# A nanobody on the surface of a DUF5076 protein

The surface we are looking at belongs to a DUF5076 domain-containing protein from Nitrobacteraceae. It takes in the N-terminus, several strands, and nearby loops and helices, mixing hydrophobic side chains with charged ones. A nanobody covered it with both CDR loops and framework.

The target sequence: MSIFKGTRSIDGVRVTVDGQPLDHVLHIRTYGSGFFEWSYEGDEPMQLSLAILNEYYGDQQKALSMTERFMKEIVANFDNDWVMTSEDIRTALLQMHPISTDASVR

The starting nanobody: QVQLVESGGGLVQAGGSLRLSCAASGFTFSKALMAWYRQAPGKQRELVAAMLPDGPTGHADFVKGRFTISRGNAKNTVYLQMNSLSVEDTAVYYCATYLRMERWVFLEYWGQGTQVTVSS

All the structures and effects on binding here were computed, and none was measured in a laboratory. Numbering runs sequentially along each chain and follows no antibody scheme. Each variant made its substitutions in the best nanobody so far, the incumbent, and was judged against it.

## CDR3 and the target strand around V83

The M51I+F106S variant lost a great deal of predicted affinity. Binder F106 had rested against target V83, while binder M51 only grazed target M1. Serine probably left the valine uncovered, but the variant could not be placed reliably, and either substitution may have contributed.

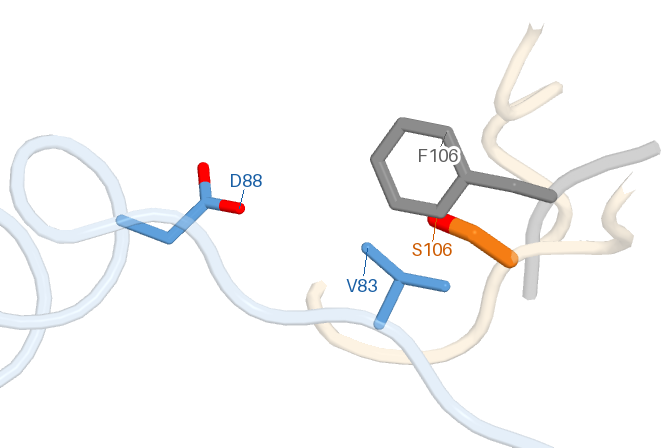
F106S beside target V83 and D88, with the old side chain gray, the new one orange and target residues blue. In every panel, a dashed line is a polar contact in that particular model; the text follows the consensus of the predictions, so the two can differ.

For Y98W+R100I, the predicted affinity declined steeply. Binder Y98 had leaned on target V83, and binder R100 had formed a salt bridge with target D88. No trustworthy arrangement emerged, though we know that tryptophan needs more room and isoleucine cannot pair with a carboxylate.

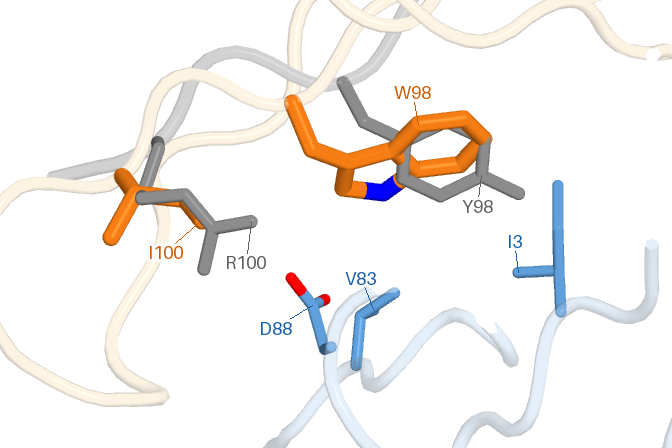
Y98W+R100I with target I3, V83 and D88.

Against the incumbent, E102R+W104Y won on predicted affinity, and both substitutions were carried forward. Binder E102 had lacked a steady partner, whereas arginine made a salt bridge with target D79. Binder Y104 kept tryptophan's contacts with target I74, F78, M84 and D88, and its backbone hydrogen bond to V83. The new charge pair is a plausible explanation, but neither substitution was tried alone.

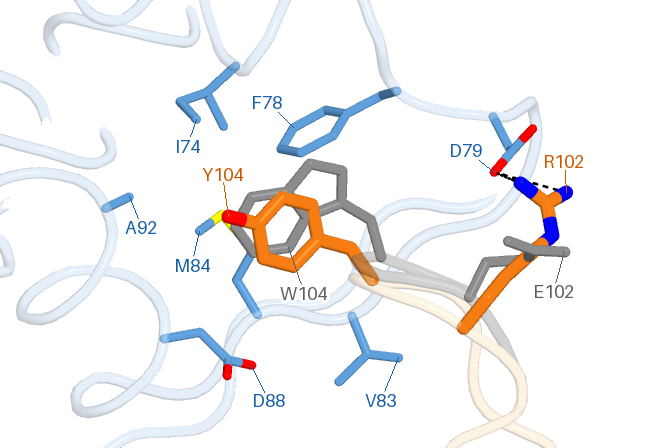
E102R+W104Y among target I74, F78, D79, V83, M84 and D88.

When the binder carried R100I+F106E, its computed affinity fell sharply, and its placement became uncertain. The old side chains had paired with target D88 and covered target V83. Removing a positive charge and adding a negative one probably suited this acidic neighbourhood poorly.

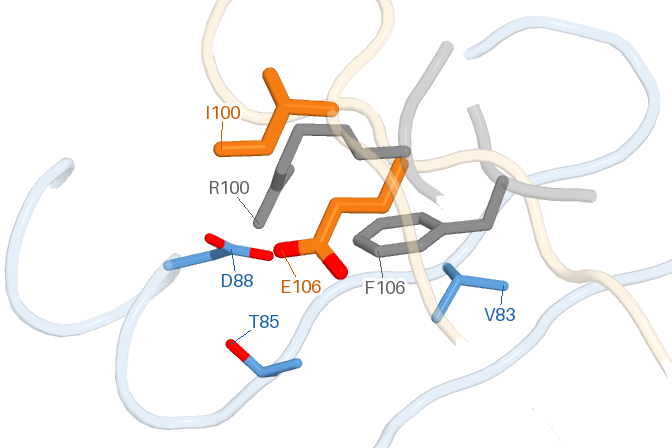
R100I+F106E with target V83, T85 and D88.

The predicted effect of Y98L+V105Y on binding was a large reduction. Binder Y98, which now lay against target I3, gave way to a leucine that met target V83. Binder V105 had nestled against target D79, but tyrosine only brushed D79 and D81. Framework Q44 and R45 also lost contacts with target P21 and Q20, respectively, suggesting that the whole nanobody had shifted.

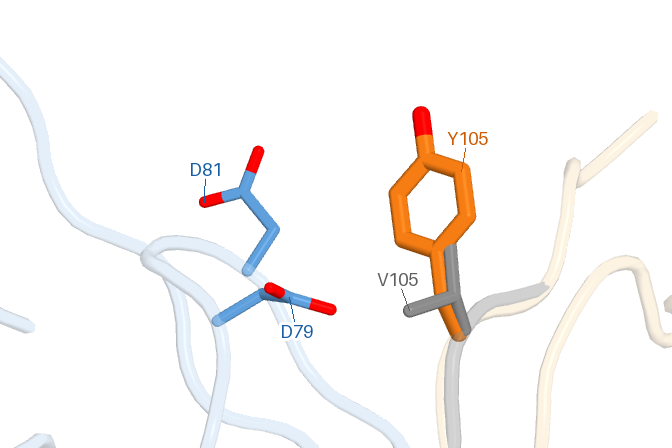
V105Y beside target D79 and D81.

## CDR3 and the neighbouring loops

The L33H+Y104L variant lost much of its modelled affinity. Binder L33, in CDR1, had only skimmed target I3 and T85, while binder Y104 lay among target I74, F78 and M84. Leucine may have filled that patch less well than a ring, although no dependable structure confirmed it.

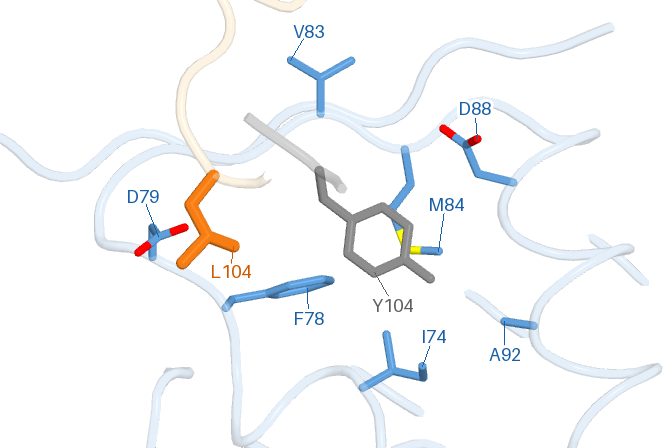
Y104L, laid onto the incumbent's pose, near target I74, F78, M84 and D88.

For R102H+V105H, the predicted affinity declined markedly. Binder H102 hardly reached target D79, so the salt bridge was gone. Binder H105 traded valine's contact with D79 for a hydrogen bond to the backbone of target D81. Histidine is shorter than arginine and mostly neutral, and the new bond apparently could not compensate.

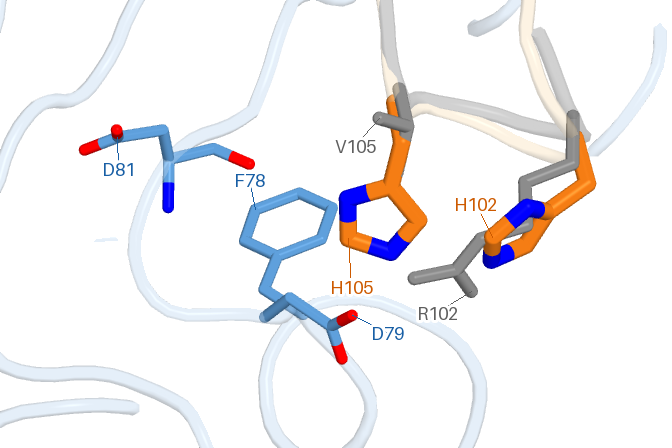
R102H+V105H with target F78, D79 and D81.

Against the incumbent, P56N+Y104H lost heavily on predicted affinity. Binder P56 had made no lasting target contact, though proline may have shaped CDR2. At binder position 104, a smaller, more polar ring perhaps matched target I74, F78 and M84 poorly. The complex was too uncertain to tell.

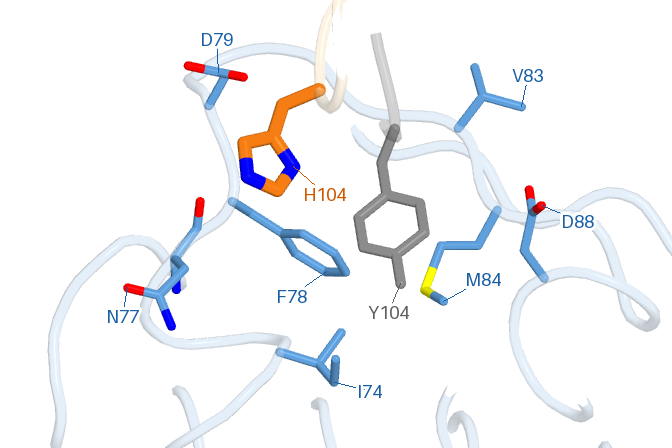
Y104H, laid onto the incumbent's pose, near target I74, F78, M84 and D88.

With Y98F+V105L in the binder, the expected affinity fell a long way. Notice how mild these look: binder Y98, against target I3, shed a hydroxyl, and binder V105, against target D79, grew by one carbon. Yet no convincing binding mode remained, and the old contacts do not explain why.

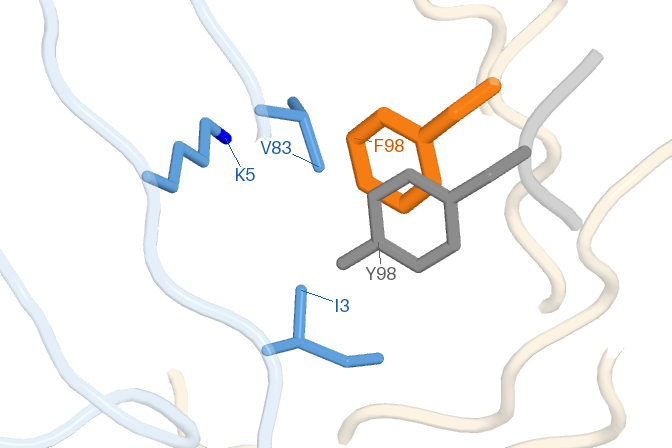
Y98F with target I3, K5 and V83.

The computed effect of L33F+F106E on binding was a severe reduction. Phenylalanine added bulk where binder L33 had lightly met target I3 and T85, and glutamate replaced the ring over target V83. The new contacts could not be established, but a charge against valine was plausibly costly.

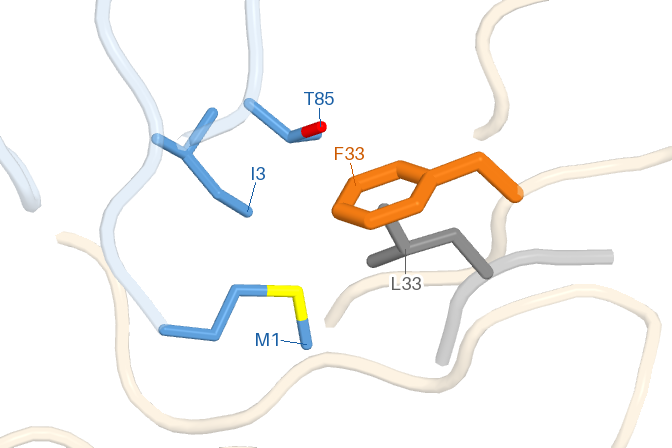
L33F beside target M1, I3 and T85.

## The CDR loops around target M1, E87 and D88

The L52W+F106Y variant gained predicted affinity and became the incumbent. Binder W52 kept leucine's contacts with target M1 and E87 and extended to T85. Binder Y106 stayed on target V83 and added a hydrogen bond to target D88. The broader packing, the new bond or both may have helped.

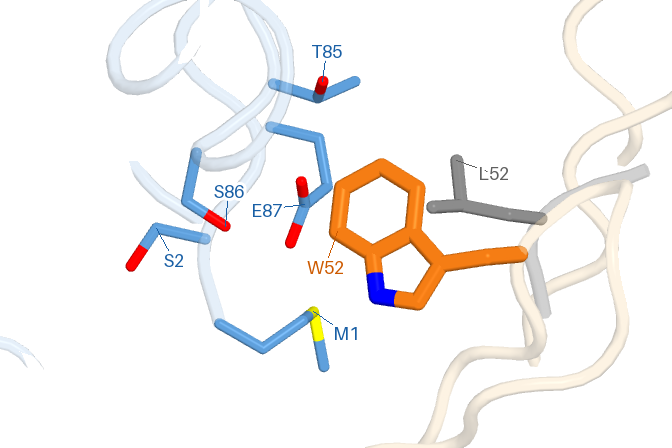
L52W among target M1, T85 and E87.

For L33D+A50W, the modelled affinity declined drastically. In this incumbent, binder L33 sat against target I3, and binder A50 had no consistent partner. A carboxylate beside isoleucine or crowding by tryptophan could account for the loss, but there was no reliable geometry to inspect.

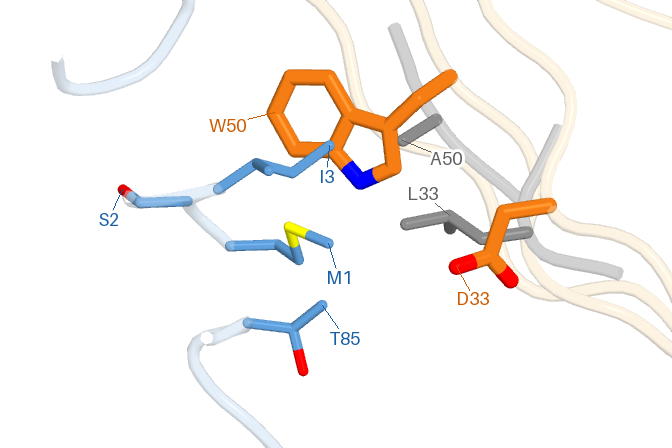
L33D+A50W with target M1, S2, I3 and T85.

Against the incumbent, Y104W+Y106E lost on predicted affinity by a wide margin, with no settled placement. Tryptophan had already occupied the patch around target F78 and M84 in the starting design. Suspicion therefore falls more on glutamate, which removed the ring from target V83 and brought a like charge near target D88.

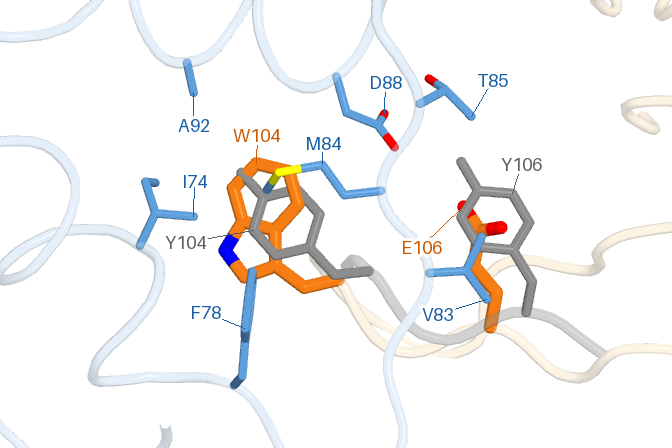
Y104W+Y106E among target F78, V83, M84 and D88.

When the binder carried W52Y+Y106F, its predicted affinity rose, and both substitutions were kept. Binder Y52 still covered target M1, T85 and E87, and added a hydrogen bond to the E87 backbone. Binder F106 stayed on target V83 but gave up the bond to D88, and binder L33 lost its packing against target I3. The new backbone bond may have outweighed those losses, though the paired substitutions leave the credit open.

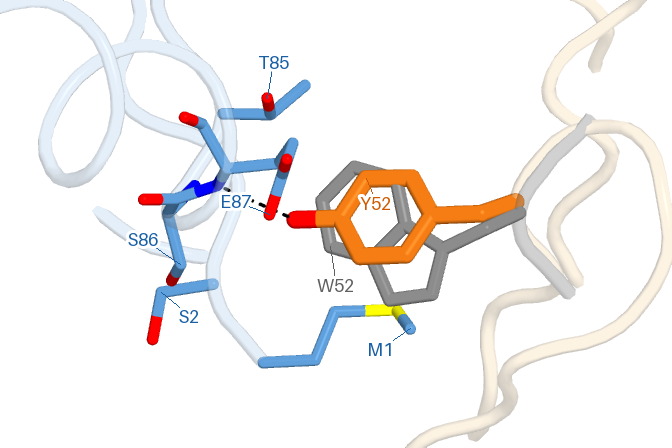
W52Y among target M1, T85, S86 and E87.

The effect of R100I+Y104W on predicted binding was a large reduction. Isoleucine could not keep the salt bridge to target D88, and tryptophan enlarged the ring lying against target F78, M84 and D88. The lost charge seems the likelier cause, but the variant's position was unresolved.

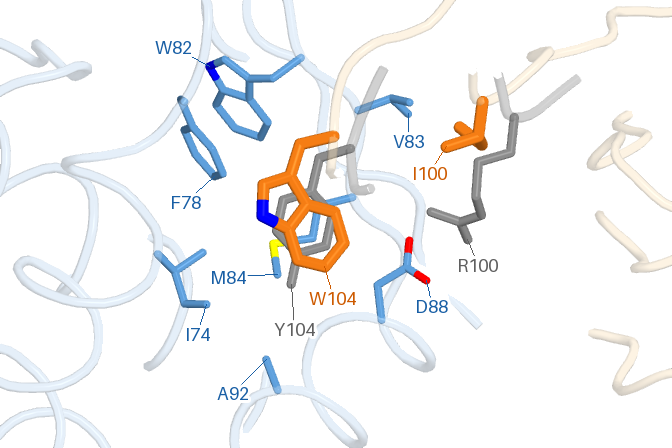
R100I+Y104W with target F78, V83, M84 and D88.

The G58M+V105H variant lost substantial affinity in the prediction. Binder G58 had made only glancing contact with target M1, and binder V105 had rested on target D79. Both replacements were larger and may have crowded the interface, although no credible complex showed this.

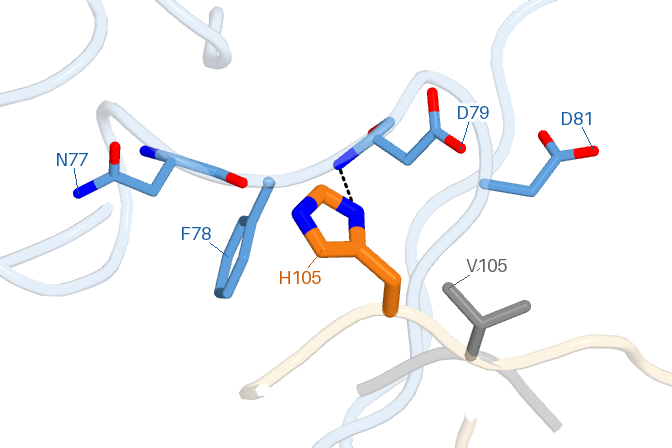
V105H beside target N77, F78, D79 and D81.

For Y52K+T57V, the computed affinity declined greatly, and the binding mode was unclear. Binder T57 had scarcely met target M1, whereas binder Y52 had spanned target M1, T85 and E87. You might expect lysine to suit that glutamate, but a flexible chain perhaps could not replace the ring's packing and hydrogen bond.

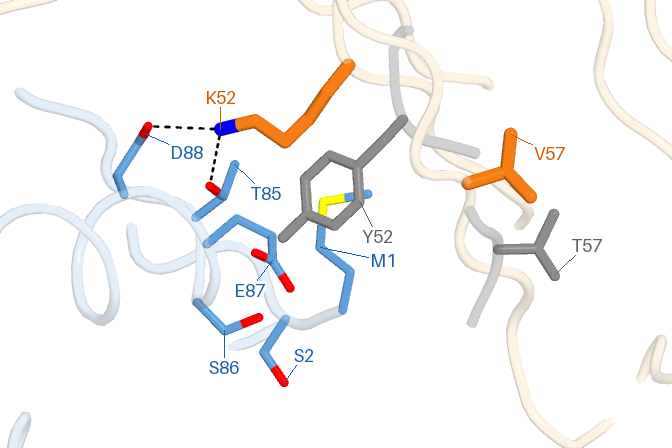
Y52K+T57V with target M1, T85, E87 and D88.

## The interface as a whole

The best design overall was the start plus L52Y+E102R+W104Y, with binder position 106 back at phenylalanine. It was predicted to bind far better than the starting nanobody.

Its sequence: QVQLVESGGGLVQAGGSLRLSCAASGFTFSKALMAWYRQAPGKQRELVAAMYPDGPTGHADFVKGRFTISRGNAKNTVYLQMNSLSVEDTAVYYCATYLRMRRYVFLEYWGQGTQVTVSS

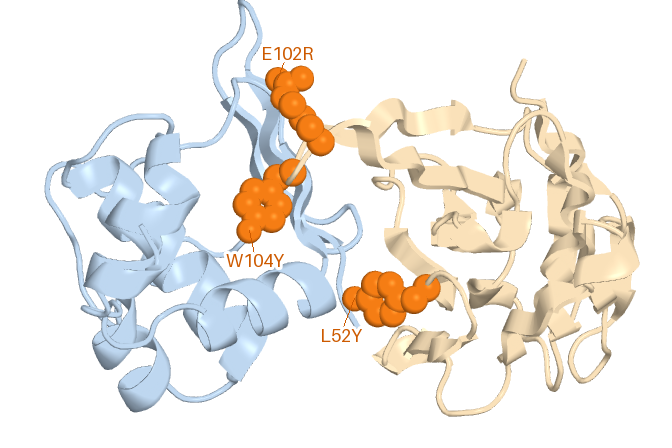
The final complex, with the target pale blue, the binder pale orange and the side chains of L52Y+E102R+W104Y as orange spheres.

So what did this target want? The predictions favored a CDR3 with complementary charges: binder R100 against target D88, binder R102 against target D79, and binder E108, never varied, against target K5.

They also favored aromatic rings. Binder Y104 covered target F78 and M84 while pairing its backbone with V83. Phenylalanine or tyrosine at binder position 106 covered that valine. Tyrosine or tryptophan at binder position 52 spanned target M1, T85 and E87, with tyrosine in the best design.

Around these, binder Y98 met target I3, and binder V105 met target D79; no variant altering either was favored. Framework Q44, R45 and L47, also never varied, held target I3, R14, D18, Q20 and P21.

The predictions disfavored variants that removed the binder's arginine at 100 or 102, put serine or glutamate at 106, shrank 104 to leucine or histidine, enlarged 105, or replaced L33. Because substitutions always came in pairs, these are patterns to avoid rather than verdicts on single residues.